Designing a nanobody against a zinc-finger protein from Fimbriiglobus ruber

The target is a zinc-finger-containing protein from Fimbriiglobus ruber, possibly a single domain of it.

Target sequence: MSLFCPYCGSGAKLVLGRAIYADRWPNLSDKAFWACERYPTCDAYVGCHPGTETPLGRLANKELRGWKLKAHNSFDPLWKAKLAKRQREQGPDPKIRARGTGYQWLAGQLGIPVEQCHIGLFDADTCRRVVTLCEPYARRLHSRRAA

Starting nanobody sequence: QVQLVESGGGSVQAGGSLRLSCAASGNTSSLSSFGWFRQAPGKEREGVAALISLIGAIYYADSVKGRFTVSLDNAKNTVYLQMNSLKPEDTALYYCAAGSKLNFDKQLKPEAYDYWGQGTQVTVSA

Predicted complex (target, then binder):
């Protein structure tokens, strides 16, 4: 497998998290990342699935990483609100079930196949759509808890 | 549904080059990956090259690495296979394939793909 940077067209290489974050994030220092060969001049990178060299998604520059964070911050509370109920129900894998149901809903709202509906795979425009979509539901969730 | 139409096959002498094209039409927005496969007489269909367009990953069979290049034109929904330094062993019926799933460890396997073209013949003479 060869992975290419979507911004400059250069290849990507596997690095450890310390090459990106130095000492700022000790929990990431020994984790695998795909980084643009021109890093840090081209600042694109992406993490891997735990214990693998499989990328979580496309290489992301600073702008896209910021949008992925915003998308997570707007979407994740919605499915996490269901997690506490599923933990009290003591069913199997409550976090996986809550997150999976959340992404099924999100895929329907975005009009994309559920297999492609993970924030790590999204471009910046799709992340903006997630933020806009989730704001009304986040307000409703906050209002119910305040009431 | 998605339709795939291959073109650019033909006959060349060993050492020659060909460029295959695969035009995708229909509901192409659901596609995340493309593959090129080939089948020689009396052999099983084998993966040649693949691209996961959604993340920018590219795969090659060892037998074609360094000689073949896969690429995608998103605007035309067309996948290309540039074949250089062709050998008689490259003689086969070449198929384009497309799918909507991510199959990182099986991207050169036929099971990774939902849609198939009818194939285009490539013949390389000694």
């Amino acid at each position: 497998m060869s992975l290419f940077c979507p911004y400059c067209g250069s290849g990507a290489k596997l690095v450890l998290g310390r090459a990106i974050y130095a000492d700022r994030w000790p929990n990431l220092s020994d984790k695998a990342f795909w980084a643009c060969e021109r890093y840090p001049t081209c600042d694109a990178y992406v993490g891997c699935h735990p214990g693998t060299e499989t990328p979580l998604g496309r290489l992301a520059n600073k702008e896209l990483r910021g949008w992925k964070l915003k998308a997570h911050n707007s979407f994740d509370p919605l499915w996490k609100a269901k997690l506490a109920k599923r933990q009290r129900e003591q069913g199997p894998d409550p976090k996986i079930r809550a997150r999976g149901t959340g992404y099924q809903w999100l895929a329907g709202q975005l009009g994309i196949p559920v297999e492609q509906c993970h924030i790590g795979l999204f471009d910046a425009d799709t992340c903006r759509r997630v933020v806009t979509l989730c704001e009304p539901y986040a307000r409703r969730l906050h209002s119910r808890r305040a009431a | 549904q998605v339709q795939l139409v291959e073109s650019g096959g033909g006959s060349v002498q060993a050492g020659g080059s060909l460029r295959l094209s695969c035009a995708a039409s229909g509901n192409t927005s659901s596609l995340s990956s493309f593959g090129w496969f080939r089948q020689a007489p009396g052999k099983e269909r084998e993966g040649v090259a693949a691209l996961i367009s959604l993340i920018g990953a590219i795969y090659y069979a060892d037998s074609v690495k360094g000689r073949f290049t896969v690429s995608l034109d998103n605007a035309k929904n067309t996948v290309y296979l540039q074949m250089n330094s062709l050998k008689p062993e490259d003689t086969a019926l070449y198929y384009c394939a497309a799918g909507s799933k991510l199959n990182f460890d099986k991207q050169l396997k036929p099971e990774a793909y939902d849609y198939w073209g009818q194939g285009t013949q490539v013949t390389v003479s000694a």

All structures here are computed, and each change in binding reflects a prediction model's assessment of the interface, not a measurement. Residues are numbered sequentially along each chain, not by an antibody scheme.

The starting design lays CDR2 along a target strand, where binder G56 and I58 form backbone hydrogen bonds with target F4 and S2. Nearby, binder A57 and Y59 rest on target M1, and binder I55 lies against target G57 and R58. Binder L54 hydrogen-bonds through its backbone to target R58 and touches target Q116 and L121. CDR1 and CDR3 meet at that helical Q116, with backbone hydrogen bonds from binder S30 and S100 and packing from binder S32. Further along CDR3, L102 covers target L121 and F104 meets target T54 and P55.

Every edit is made in the binder. Each design is built on, and compared with, the best one so far, called the template.

Design 1. What does G56E+I58L do to the strand contact? G56 pairs with the backbone of target F4, while I58 pairs with target S2 and leans on F4. Prediction: the edits destabilize the complex, and the template stays. The model cannot place this design reliably. A charge beside the target's phenylalanine may be costly, and leucine favors strands less than isoleucine does, but the effects cannot be separated.

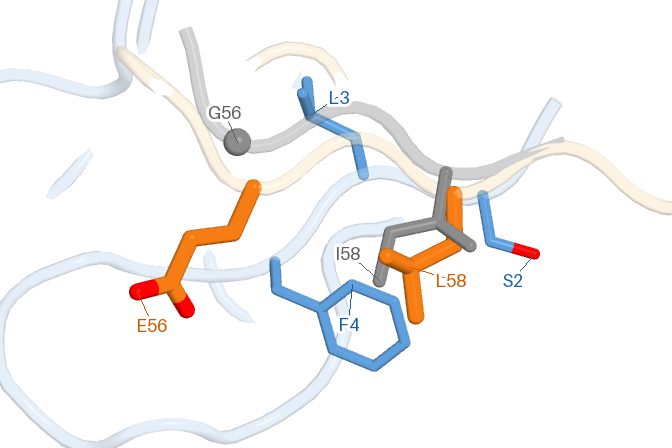
G56E+I58L is laid onto the template's pose near target S2, L3 and F4, with old side chains in gray, new ones in orange and target residues in blue. Here and below, any dashes link polar atoms that lie close in one sampled model; the text goes by what most predictions agree on, which may be fewer bonds.

Design 2. How does S32K+Y59S fare? S32 in CDR1 rests against target Q116, and Y59 in CDR2 against target M1. Prediction: this design is expected to be a weaker binder and is set aside. Its pose is uncertain, so no contacts explain the result. Lysine adds length and charge while serine removes a ring, and either could matter.

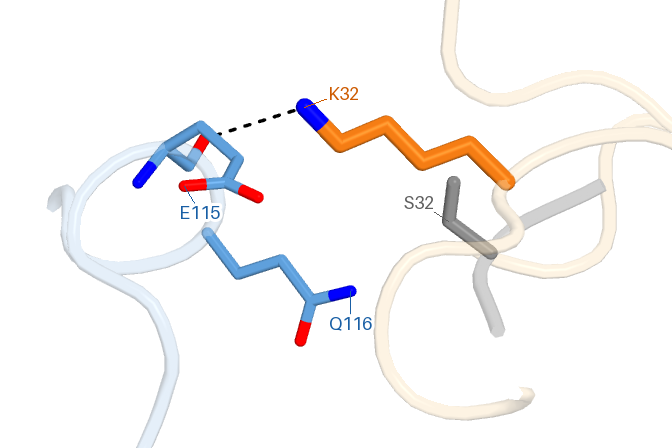
S32K is shown with target E115 and Q116.

Design 3. What follows from I55R+F104L? I55 lies against target G57 and R58, and F104 covers target T54 and P55. Prediction: binding is impaired, so the template is unchanged. No dependable pose emerges. The new arginine might be repelled by target R58, and leucine offers the target's proline no flat ring.

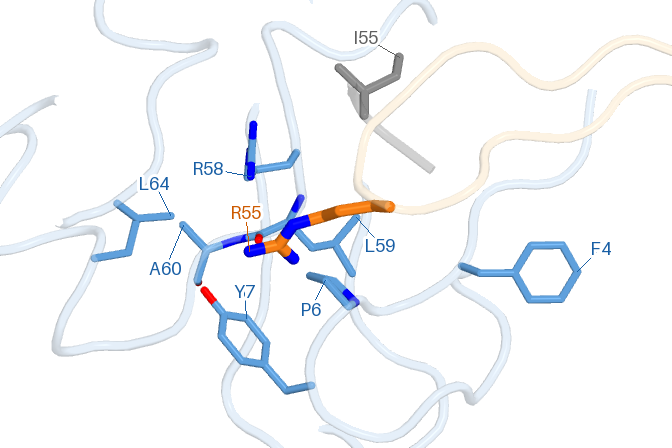
I55R is laid onto the template's pose among target F4, P6, Y7, R58, L59, A60 and L64.

Design 4. How does the start of the target chain respond to A57K+Y59F? Both original residues touch target M1. Prediction: the design is less likely to bind, by the model, and is dropped. Its position on the target is unresolved. A long, charged lysine may suit the methionine poorly, though the loss of the tyrosine hydroxyl could also contribute.

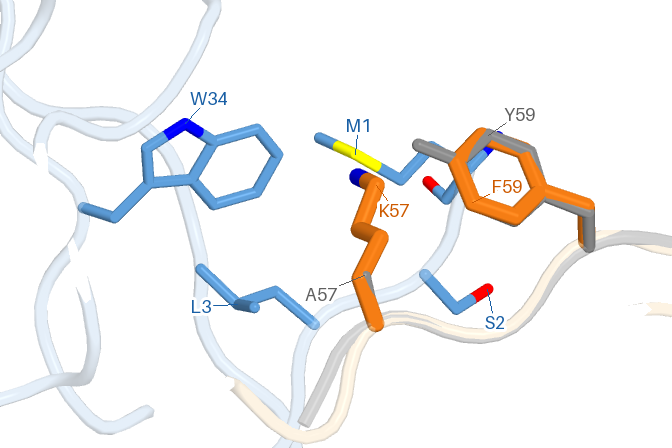
A57K+Y59F is laid onto the template's pose near target M1, S2, L3 and W34.

Design 5. What happens with I55F+I58L, which keeps both CDR2 positions hydrophobic? I55 contacts target G57 and R58, while I58 bonds to the backbone of target S2 and touches F4. Prediction: a weaker binder is expected, and the template stands. The model settles on no clear arrangement. Shape may count for more than hydrophobicity here, since both edits remove a side chain that branches close to the backbone.

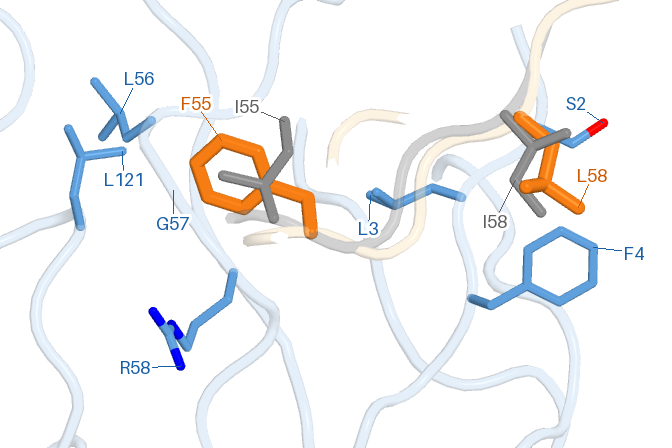
I55F+I58L is laid onto the template's pose with target S2, L3, F4, L56, G57, R58 and L121.

Design 6. What is the effect of L31N+Y59M? L31 in CDR1 only grazes target Q116, and Y59 sits on target M1. Prediction: the pair destabilizes the complex and is not kept. With no trustworthy pose, the cause is unclear. L31 has little contact to lose, but it might help shape its loop.

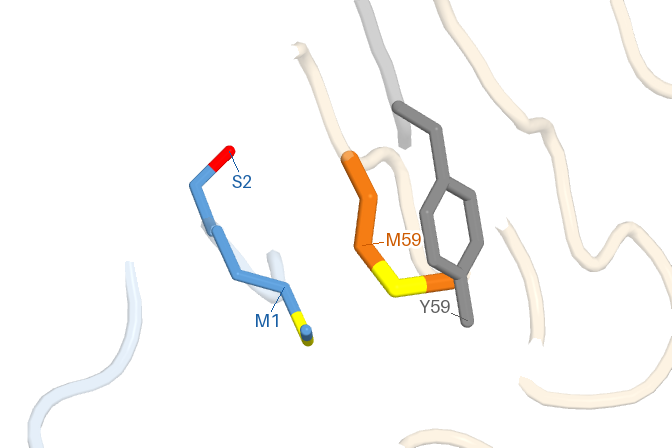
Y59M is shown with target M1 and S2.

Design 7. How does S32Q+K101H play out beside the target's helix? S32 touches target Q116, and K101 in CDR3 brushes target E115. Prediction: the edits impair binding, leaving the template in place. The pose is again in doubt. Histidine is mostly uncharged at neutral pH, so the design may give up a loose attraction to the glutamate.

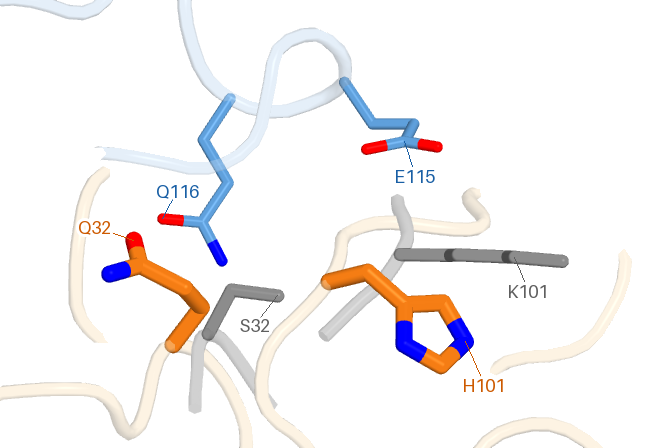
S32Q+K101H is shown with target E115 and Q116.

Design 8. What comes of S100Y+F104Y in CDR3? S100 hydrogen-bonds through its backbone to target Q116, and F104 lies on target T54 and P55. Prediction: the edits stabilize the complex, and this design becomes the template. Y100 keeps the backbone bond, Y104 keeps the same packing partners, and binder S30 now reaches target P113. Tyrosine's broad ring and polar tip may suit these partly polar surfaces, although neither edit can be credited alone.

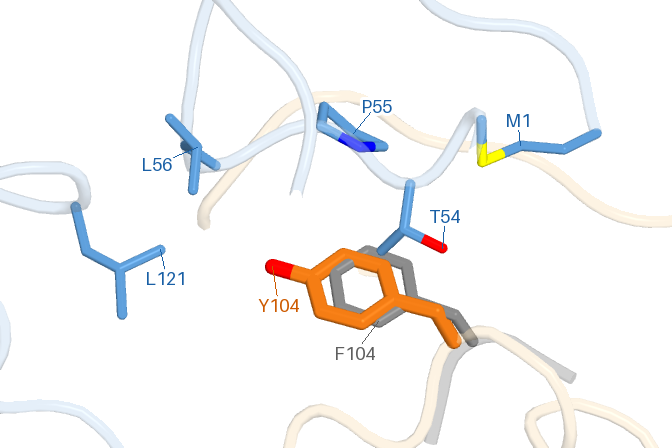
F104Y is shown with target M1, T54, P55, L56 and L121.

Design 9. What does S32Y+I58Q do on the new template? S32 rests on target Q116, while I58 pairs with target S2 and packs against F4. Prediction: this design is expected to be a much weaker binder and is discarded. The model finds no convincing placement. The edits add bulk in CDR1 and polarity in CDR2, but there are no contacts to show why that is costly on this template.

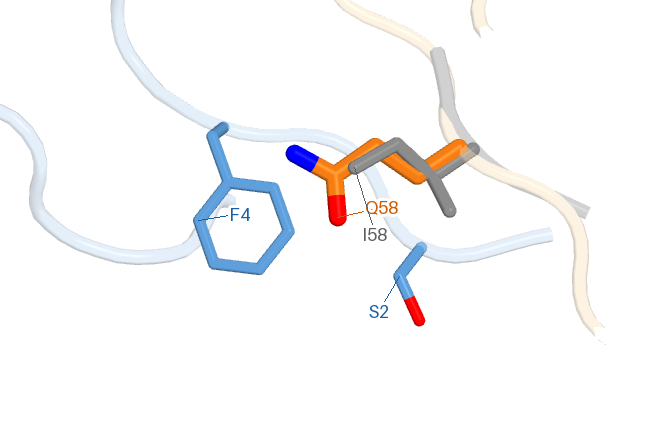
I58Q is shown with target S2 and F4.

Design 10. How does A57R+L102I turn out? A57 touches target M1, and L102 in CDR3 covers target L121. Prediction: binding is greatly impaired, and the template stays. No reliable pose is found. Like the earlier lysine, arginine may be too large to replace the alanine, and isoleucine's different branching may fit the target's leucine less well.

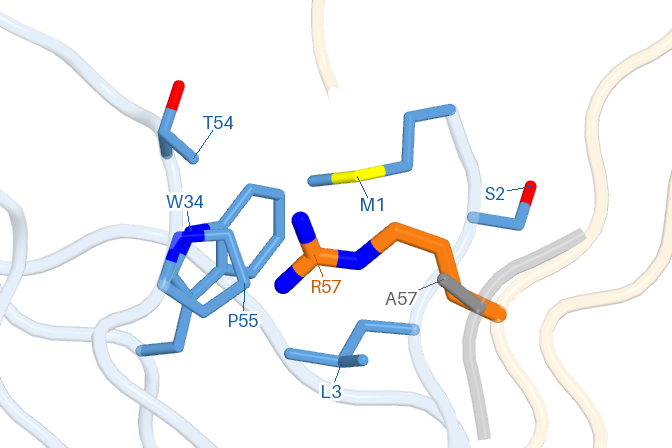
A57R is laid onto the template's pose near target M1, S2, L3, W34, T54 and P55.

Design 11. What is the result of G56F+Y59S? G56 meets target F4 through its backbone alone, and Y59 packs against target M1. Prediction: the design is far more likely to bind, by the model, and takes over as the template. F56 retains the backbone bond and lays its ring against target P6 and R58. S59 hardly reaches target M1, and binder I55 loses contact with target R58. The ring probably fills a patch that glycine leaves bare, since proline and arginine both pack well against aromatics, though G56F is not tested alone. The gain also shows that Y59S, part of design 2, can be accommodated.

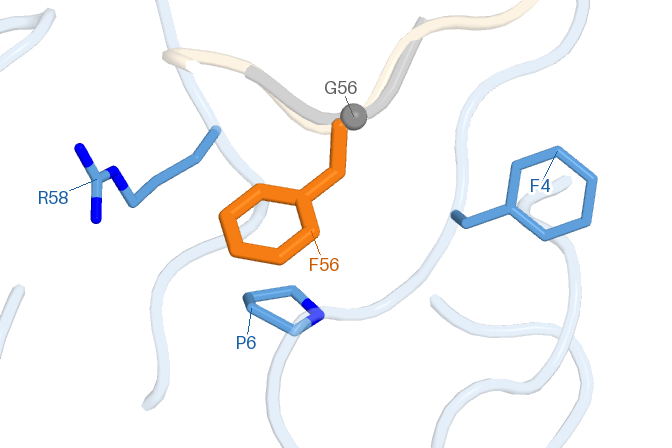
G56F is shown with target F4, P6 and R58.

Design 12. What does L54Y+A57W do in CDR2? L54 has a backbone bond to target R58 and touches target Q116 and L121, while A57 contacts target M1. Prediction: the complex is strongly destabilized, and neither edit is kept. The model cannot tell where the binder sits. Crowding is a plausible cause, as both side chains grow and every larger replacement for A57 has come with a predicted loss.

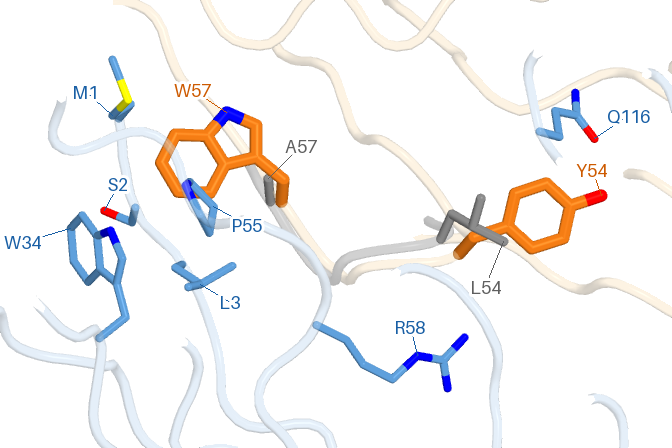
L54Y+A57W is shown with target M1, S2, L3, W34, P55, R58 and Q116.

Design 13. How does L31Y+L102S compare? L31 has no consistent contact with the target, whereas L102 rests on target L121. Prediction: a weaker binder is expected, so the template holds. Y31 only skims target Q116, and S102 scarcely reaches target L121. Binder S32, I55 and Y104 gain packing on target Q116, R58 and P55, respectively. These gains apparently do not offset the lost leucine-to-leucine contact, though L31Y may share the blame.

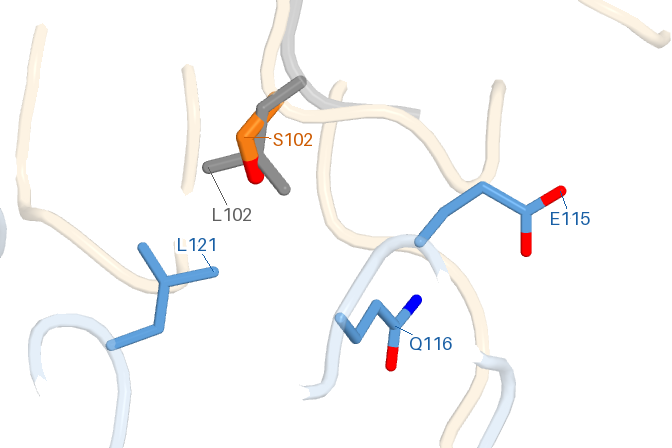
L102S is shown with target E115, Q116 and L121.

Design 14. What happens when L54Y+I55W places two rings side by side? L54 bonds to target R58 and packs against target Q116 and L121, and I55 lies on target G57. Prediction: the edits severely impair binding and are left behind. There is no credible pose to inspect. Target G57 has no side chain, so the binder probably approaches the target's backbone closely here, with little room for large rings.

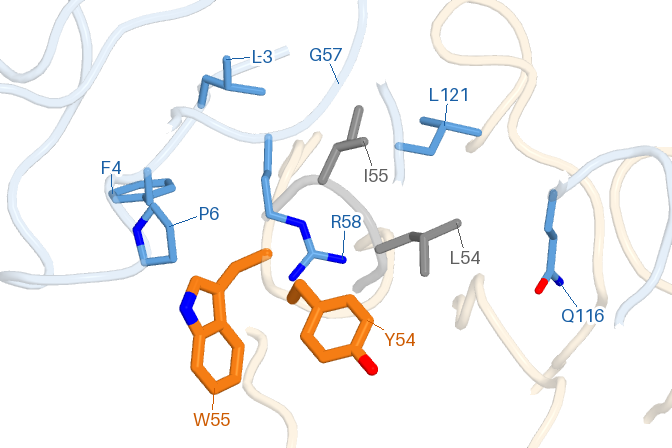
L54Y+I55W is laid onto the template's pose among target L3, F4, P6, G57, R58, Q116 and L121.

Design 15. Where does L54F+Y100K lead? L54 contacts target R58, Q116 and L121, while Y100 lies against target E115 and bonds through its backbone to Q116. Prediction: the design is less likely to bind, by the model, and the template remains. F54 holds on to target R58 and Q116 but loses L121. K100 loses the backbone bond and barely meets target E115, despite their opposite charges. In CDR1, S30 lets go of target P113 and Q116, and the backbones of S29 and L31 bond to Q116 instead. Binder I55 also regains target R58. The lost packing and shifted loop suggest a poorer fit along the target's helical surface.

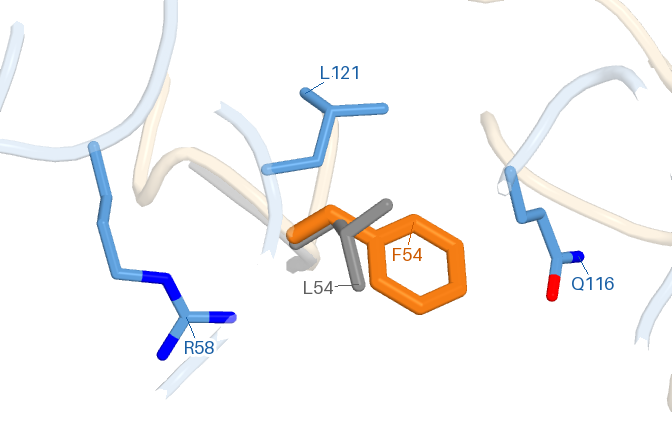
L54F is shown with target R58, Q116 and L121.

Design 16. What does S32Y+I58Q do on a template that now includes F56 and S59? Here S32 hydrogen-bonds to target Q116, and I58 pairs with target S2 while touching F4. Prediction: the edits improve binding and are carried forward. Y32 packs against target Q116, which binder L54 no longer touches, and Q58 preserves the contacts that isoleucine made. The same pair brings a large predicted loss in design 9, so its effect depends on G56F+Y59S. Perhaps F56 anchors CDR2 well enough to accommodate a polar neighbor, though the contacts do not establish this.

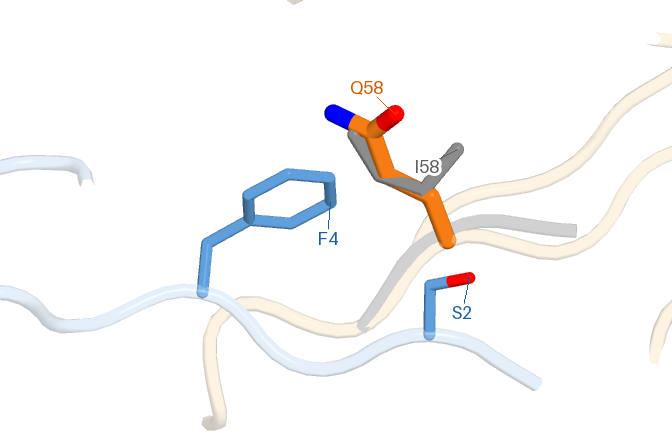
I58Q is shown with target S2 and F4.

Design 16 is the best overall and carries S32Y+G56F+I58Q+Y59S+S100Y+F104Y. It is expected to be a far stronger binder than the starting design, and the model is confident in its interface.

Final nanobody sequence: QVQLVESGGGSVQAGGSLRLSCAASGNTSSLYSFGWFRQAPGKEREGVAALISLIFAQSYADSVKGRFTVSLDNAKNTVYLQMNSLKPEDTALYYCAAGYKLNYDKQLKPEAYDYWGQGTQVTVSA

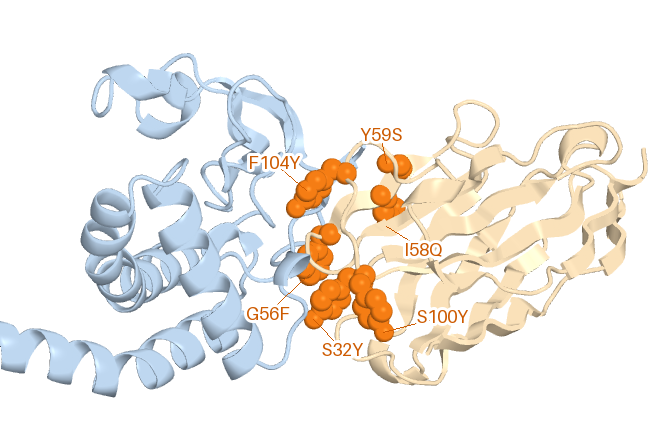
The whole final complex is shown with the target in pale blue, the binder in pale orange and the side chains that differ from the start as orange spheres.

The predictions favor a binder whose CDR2 pairs with the target's strand, through the backbone at positions 56 and 58. Phenylalanine at binder position 56 adds cover for target F4, P6 and R58. Around it, the favored binder residues are compact and nonpolar: L54 by target R58 and L121, I55 on target G57, and A57 on target M1. Binder position 59 can be as small as serine.

The other anchor is target Q116, held by the backbones of binder S30 and Y100 and by packing from binder Y32. Leucine is favored at binder position 102, against target L121, and tyrosine at 104, against target T54. Y32 and Q58 are favored as a pair, and only with F56 and S59 present.

The predictions argue against large or positively charged residues at binder positions 55 and 57, rings at 54, glutamate at 56, lysine at 100, and replacing L102. Because every edit comes with a partner, these cautions describe patterns and do not isolate any single substitution.